Client: My target is a bacterial Big-1 domain-containing protein.

Target sequence: MIVVYDKRTNELVGVAMEVIDNGTSRQPTLEELYPDRDRSNLGFLHVKDSPKYALHPDRWQAKFDESGTPVGIERRPTPLRLYLATDAIDTDGDDLPELIADGQSKATITVEVKYARGDLFTEELTLNFKTTGGALSARRVTTNTGQATVELTSSLETVSVTVEVSAEGATSSSLGFEFMPRKQ

Starting minibinder: MIERYIAKVVSAEGLKIFAKAYDEDGEYLFPAEITFSENGKIKSIKNLDKKKEYNASFIQIDF

Computed backbone of the complex, before any changes:
């Protein structure tokens, strides 16, 4: 079978079965498949016949080797969104949660994983955390029922920090904090 | 000569695609149910208006 993809997005555009002409199988050209369409952004691949590309085209994308040559079809990441929340409070109303810059003040960060439509993603997902300051209780956590938590501990430095979370199939998300001096 | 259909996919369920079938000139023909075999061959093409089946031939499937 032939799988046609968009070169800009690697997404599947269509599939076609081989043409039988005088009892001989041959491959249709892109011009035969899309005579009235701009084909400059279309690629194609010959793959073993399978129903999965026609049944679930949104799950698949073109795969390329190191040279940029198309070599097959692979599974696309599921589009997921990561929503962060924290128990740290914005005490001065500047939209950033605050911690005391004493190396001991802690905030719990909760991540919720949802599909783009807002439904909860309840399968296990490995989350990767990083911060520009302070210390995280873990850098890698697996979700349970669409949720995971980590703890941020402040440093001694008066600074604004950003905690970022990432996962396969999701857009990265971040939450800012301010480490504030102790008021005398 | 085997007729060519262009199937614009509406939905899929199991091994079936539900689609709008068009001719090579872009004229709408009928609502279609296309059934695949487990190995990915087209097993049947059904015109849902007339409940008539066609033999599988060449089909372009557009998403």
């Amino acid at each position: 079978m032939i799988v046609v993809y968009d070169k800009r997005t690697n997404e599947l555009v269509g599939v076609a079965m081989e043409v039988i002409d005088n009892g001989t199988s041959r491959q249709p050209t892109l011009e035969e498949l899309y005579p009235d369409r701009d084909r400059s952004n279309l690629g194609f691949l010959h793959v073993k016949d399978s129903p999965k590309y026609a049944l679930h085209p949104d799950r698949w994308q073109a795969k390329f080797d190191e040279s940029g040559t198309p070599v097959g079809i692979e599974r696309r990441p599921t589009p997921l969104r990561l929503y962060l929340a924290t128990d740290a409070i914005d005490t001065d109303g500047d939209d950033l949660p605050e911690l005391i810059a004493d190396g001991q003040s802690k905030a719990t960060i909760t991540v919720e994983v949802k599909y783009a439509r807002g439904d909860l993603f309840t399968e296990e997902l490995t989350l990767n955390f990083k911060t520009t300051g302070g210390a995280l209780s873990a850098r890698r956590v697996t979700t349970n029922t669409g949720q995971a938590t980590v703890e941020l501990t402040s440093s001694l430095e008066t600074v604004s920090v950003t905690v970022e979370v990432s996962a396969e199939g999701a857009t990265s998300s971040s939450l800012g904090f301010e480490f504030m001096p102790r008021k005398q | 000569m085997i007729e060519r259909y262009i199937a614009k996919v509406v939905s899929a369920e199991g091994l079936k695609i539900f689609a709008k079938a068009y001719d090579e000139d872009g004229e709408y023909l009928f609502p279609a149910e296309i059934t695949f075999s487990e190995n990915g061959k087209i097993k049947s093409i059904k015109n849902l208006d007339k409940k008539k089946e066609y033999n599988a031939s060449f089909i372009q499937i557009d998403f």

Consultant: Every structure and every shift in binding discussed here is a prediction, not a measurement.

Client: The first variant combines Q60A and I61T in the binder's last strand. Q60 rests on the target's L33 and hydrogen-bonds to its backbone, while I61 lies against the target's V15 and pairs with it backbone to backbone. Is this variant predicted to be the better binder?

Consultant: No, it is predicted to be far worse, with no reliable placement on the target. Alanine cannot make glutamine's side-chain hydrogen bond, and threonine puts a hydroxyl against a hydrophobic neighbor. Either could matter, but the changes come together, so I can't divide the blame. The starting design stays the parent.

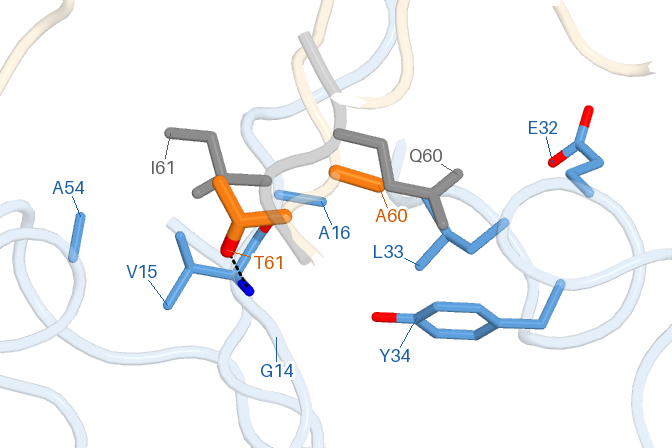
Q60A and I61T near target residues V15, L33 and Y34, with old side chains in gray, new ones in orange and the target's residues in blue. In every panel, a dashed line is a polar contact in that particular model; the text counts only contacts that most of the models share.

Client: The binder's last residue, F63, nestles among the target's L12, V13, G14, V15, A54 and P57, and its backbone bonds to V13. Tell me whether F63M affects binding.

Consultant: It seems to: predicted binding weakens. Methionine keeps the backbone bond and most of those neighbors but loses A54. A slim, flexible chain probably fills this hydrophobic pocket less well than a broad ring, so F63 stays.

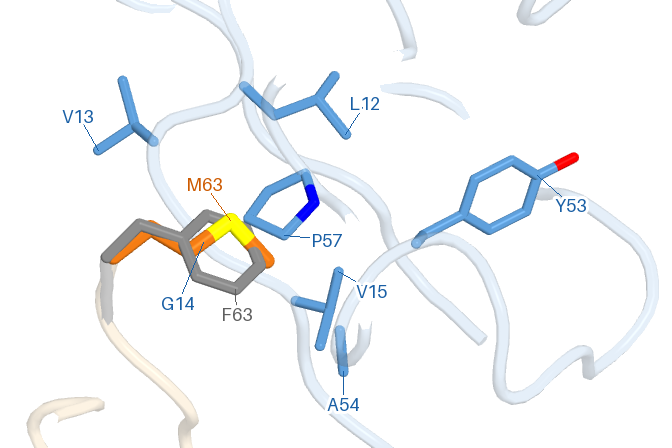
F63M among the target's L12, V13, G14, V15, A54 and P57.

Client: A12, in the binder's first strand, sits against L55 on a target helix. Does A12V retain, exceed or fall short of the parent's binding?

Consultant: It falls short in the prediction and is dropped. Valine still meets L55, so the contacts don't explain the loss. Perhaps a branched side chain is too bulky for the space.

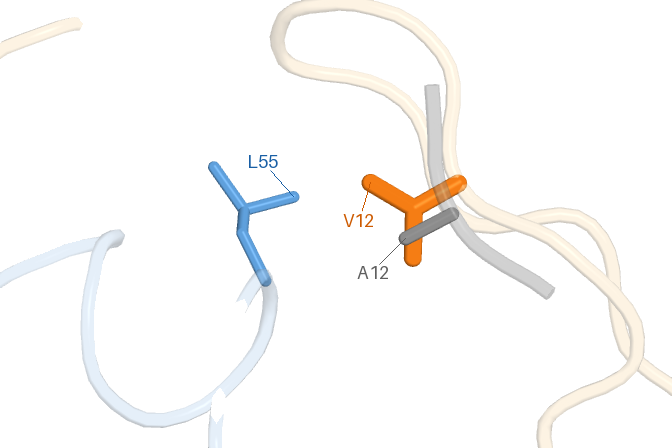
A12V beside the target's L55.

Client: The binder's R4 forms a salt bridge with the target's E32, though it is also near the like-charged R26. E38, in a binder loop, only grazes the target's P51. Would ordering R4Y with E38A give me a better binder?

Consultant: No, a worse one is expected. Tyrosine just brushes the target's E32 and L33, and alanine has no lasting contact. The binder's I59 gains a backbone bond to the target's M17, but that doesn't rescue it. Losing the salt bridge may cost more than relieving the repulsion saves, although E38A could contribute. Neither change is kept.

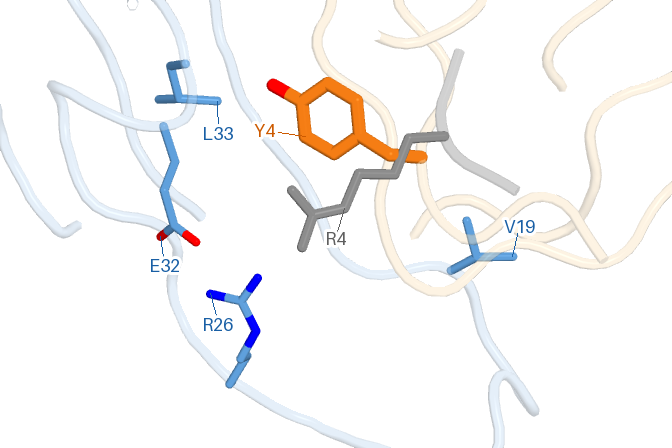
R4Y near the target's V19, R26, E32 and L33.

Client: Next are L15N and S57N, both in binder loops. L15 leans on the target's P51, and S57 has no consistent contact. Is this variant predicted to bind better?

Consultant: Yes, predicted better, and it becomes the parent. N57 makes a backbone hydrogen bond with the target's I20, N15 leaves P51 and only skims L55, and the binder's F36 now also presses on L55. The new bond plausibly extends the pairing between binder and target strands, though neither change can take the credit alone.

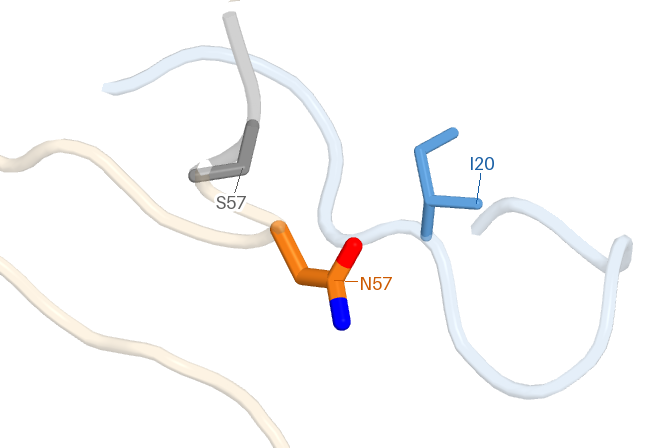
S57N beside the target's I20.

Client: K16, in the binder's second strand, is only just in reach of the target's L55. Does K16D affect binding?

Consultant: It doesn't appear to, going by the prediction. Aspartate is just as marginal at L55. Elsewhere, the binder's I17, G40 and K41 gain contacts with the target's L55, S50 and D49, respectively. Meanwhile the binder's R4 loses a hydrogen bond to the target's E32 backbone, and F36 slips off A54 and L55. These shifts may cancel out. The parent is unchanged.

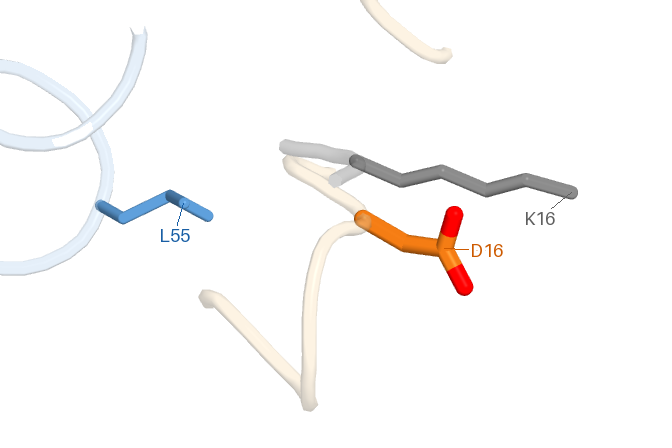
K16D next to the target's L55.

Client: The binder's loop residue F36 lies against the target's M17, P51, A54 and L55. Does F36Q retain, exceed or fall short of the parent's binding?

Consultant: It is predicted to fall far short, and the binder no longer settles into a trustworthy position. Those target residues form a nonpolar patch, which likely suits an aromatic ring much better than a polar amide. The ring may also support the binder's own fold. F36 stays.

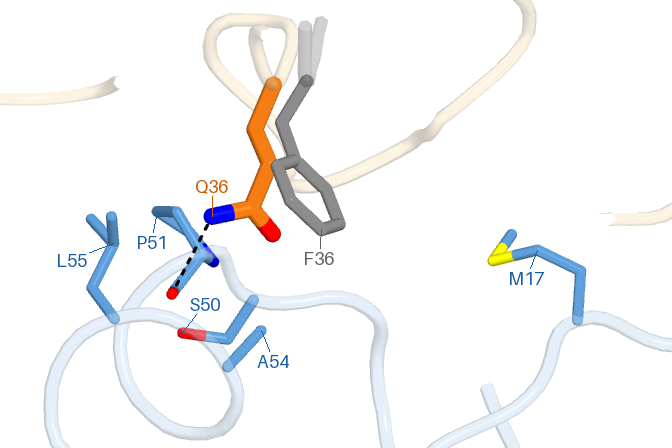
F36Q with the target's M17, S50, P51, A54 and L55.

Client: The binder's I2 touches the target's V19, and its D62 hydrogen-bonds to the target's Y34. Would ordering I2T with D62S get me a better binder?

Consultant: No, a much worse one by prediction, so both are discarded. Serine still bonds to Y34, but threonine has no stable contact. The binder's I42, N57 and F58 also lose their respective holds on the target's M17, I20 and P28. Weaker hydrophobic packing at position 2 might loosen that side of the interface, but the loss of aspartate's charge could matter too.

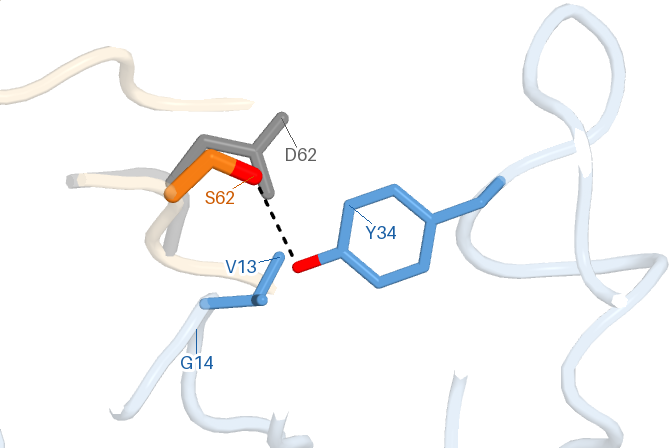
D62S near the target's V13, G14 and Y34.

Client: I59, in the binder's last strand, makes only glancing contact with the target's V15, A16 and M17. Is I59L predicted to be the better binder?

Consultant: Yes, it is predicted better and is carried forward. L59 forms a backbone hydrogen bond with the target's M17. Since that bond doesn't involve the side chain, the effect is presumably indirect: moving the branch point away from the backbone may let the strands sit closer. Isoleucine makes the same bond in the R4Y and E38A variant, so leucine isn't essential for it.

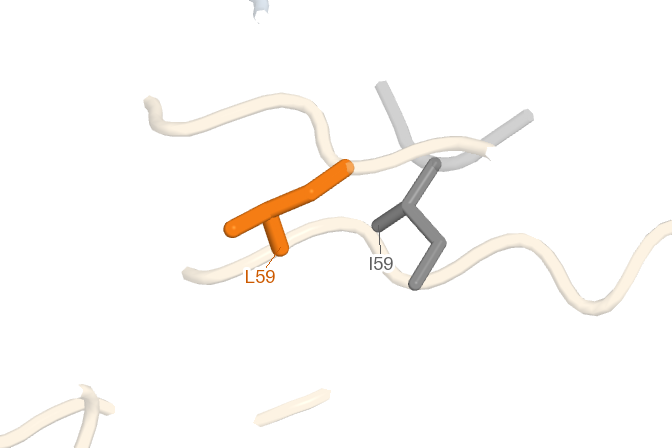
Close-up of I59L in the binder.

Client: N39 is in a binder loop, on the fringe of the target's D49, S50 and P51. Tell me whether N39D affects binding.

Consultant: It doesn't appear to, as computed binding is about the same. Aspartate has only a faint contact with D49, and the binder's I2 picks up packing on the target's V19. A negative charge near D49 could repel, but this position is probably too peripheral for that to count. The parent keeps N39.

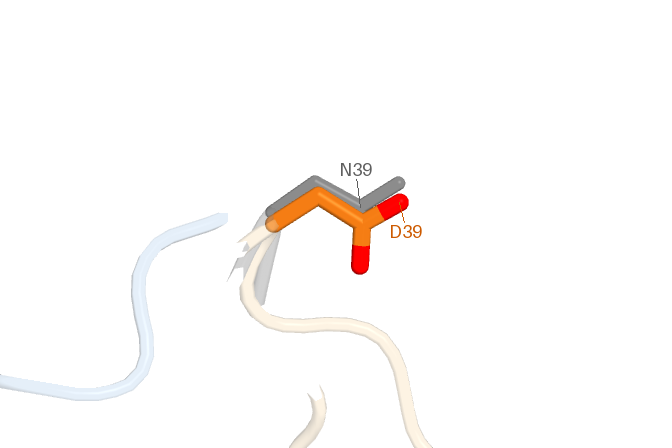
Close-up of N39D in the binder.

Client: Back to the binder's F63, in its pocket of target residues L12 to V15, A54 and P57. Does F63L retain, exceed or fall short of the parent's binding?

Consultant: It falls short, according to the prediction. Leucine keeps A54 and the backbone bond to V13 but loses V15, and the binder's L59 loses its bond to the target's M17. As with methionine, being hydrophobic seems insufficient without the ring's reach. The change is set aside.

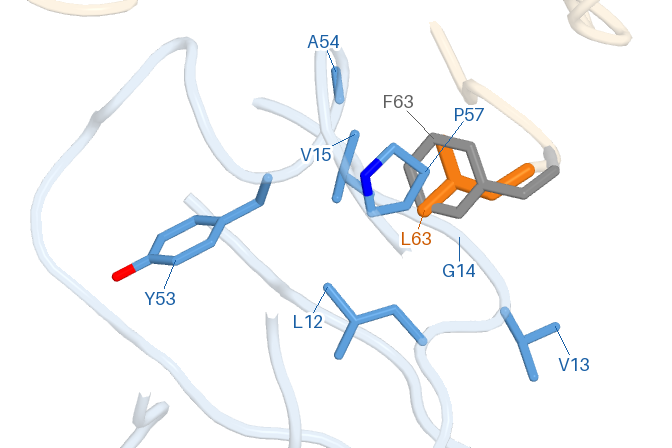
F63L among the target's L12, V13, G14, V15, A54 and P57.

Client: I42, in a binder loop, rests on the target's M17. Would ordering I42V give me a better binder than I have now?

Consultant: Yes, a better one is predicted, and it is the new parent. The shorter valine hardly reaches M17, while the binder's L59 now packs against that methionine. Removing a methyl group may make room for a better fit between L59 and M17.

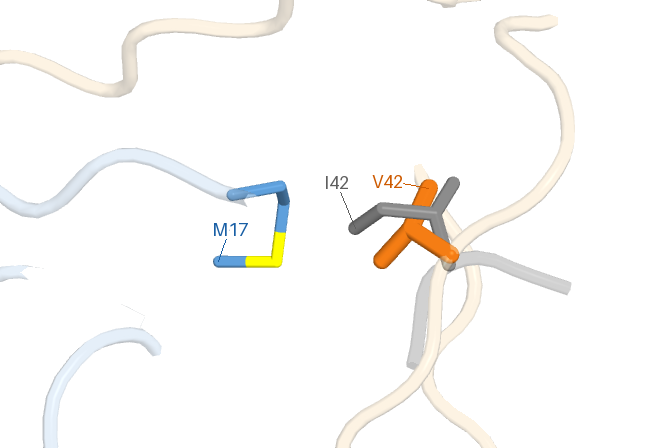
I42V beside the target's M17.

Client: Now take I2L with F63I. The binder's I2 contacts the target's V19 and D21, and F63 occupies its usual pocket. Is this variant predicted to bind better?

Consultant: No, predicted worse, so the parent stands. L2 keeps V19 but loses D21. I63 holds the backbone bond to the target's V13 but gives up V15 and A54. Poorer filling of the pocket would fit the other changes at 63, though this pair alone can't establish the cause.

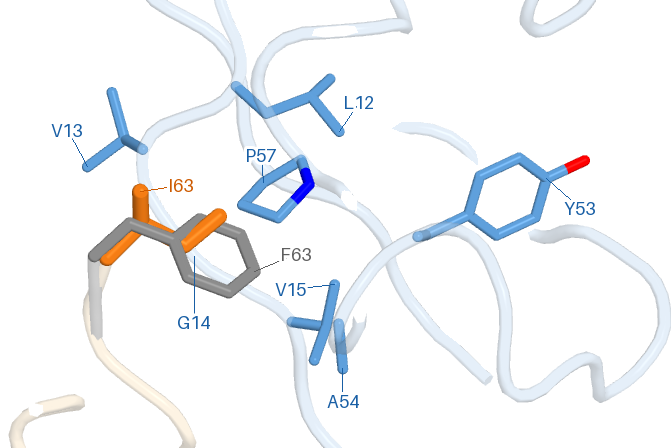
F63I with the target's L12, V13, G14, V15, A54 and P57.

Client: S11, in the binder's first strand, has no persistent contact with the target. Does S11K affect binding?

Consultant: It doesn't appear to: the prediction is comparable. Lysine finds no lasting partner either, so its added length and charge probably go unused. The parent keeps S11.

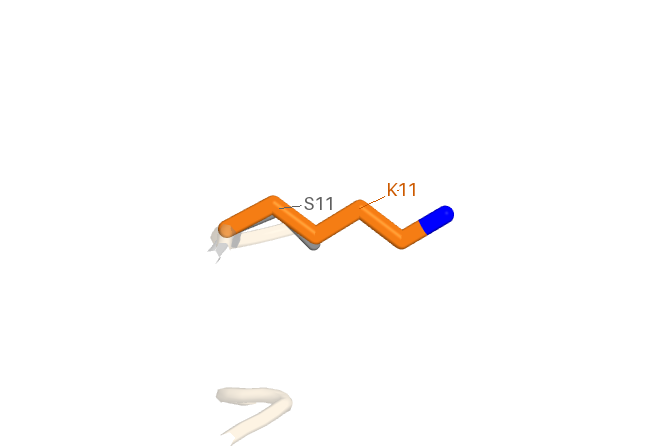
Close-up of S11K in the binder.

Client: What about F63I by itself, replacing the ring that spans the target's L12 to V15, A54 and P57? Does it retain, exceed or fall short of the parent's binding?

Consultant: It is predicted to fall short and isn't kept. Isoleucine again loses V15 and A54 while the backbone bond to V13 survives. This change is therefore enough to weaken modelled binding without I2L, likely because a compact, branched side chain can't span the pocket.

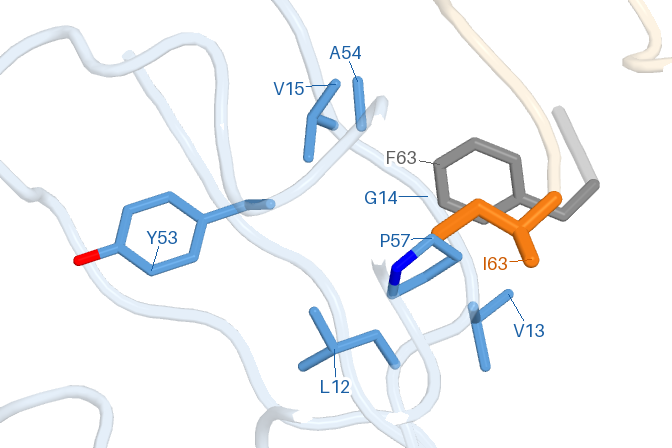
F63I among the target's L12, V13, G14, V15, Y53, A54 and P57.

Client: Which design is best overall?

Consultant: The one carrying L15N, I42V, S57N and I59L. It is predicted to bind far better than the starting design, and its interface is modelled with confidence.

Final sequence: MIERYIAKVVSAEGNKIFAKAYDEDGEYLFPAEITFSENGKVKSIKNLDKKKEYNANFLQIDF

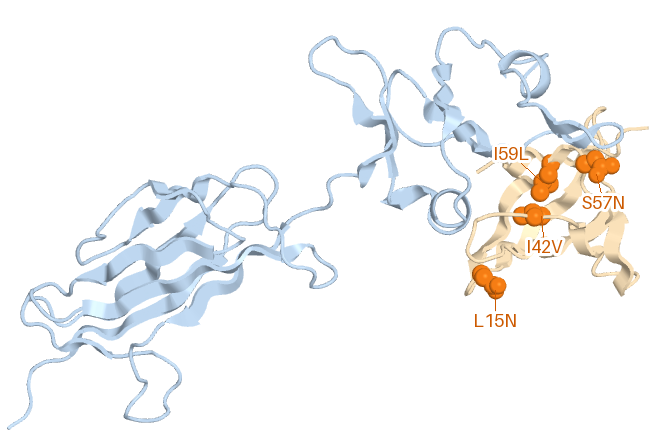
The final complex, with the target in pale blue, the binder in pale orange and side chains that differ from the start as orange spheres.

Client: So what does this target want from a binder?

Consultant: The predictions favor a binder that lays a strand alongside the target's own, with backbone bonds from binder positions 57, 59, 61 and 63 to the target's I20, M17, V15 and V13. They favor phenylalanine at 63 for the pocket beside V15 and A54, and at 36 for the patch of P51, A54 and L55. Around the target's M17, leucine at 59 with the smaller valine at 42 does best, and small alanine at 12 suits L55.

The best design also has nonpolar I2, F58 and I61 against the target's V19, L33 and V15. Its polar R4, K41, Q60 and D62 engage the target's E32 backbone, D49, L33 backbone and Y34. These positions are changed only in pairs or not at all, so their individual needs are less certain.

The predictions argue against methionine, leucine or isoleucine at 63, polar glutamine at 36 and the bulkier valine at 12. Adding polarity at 2 or 61 also looks risky, though that evidence comes from paired changes. The charge changes at binder positions 11, 16 and 39 are tolerated but bring no expected gain.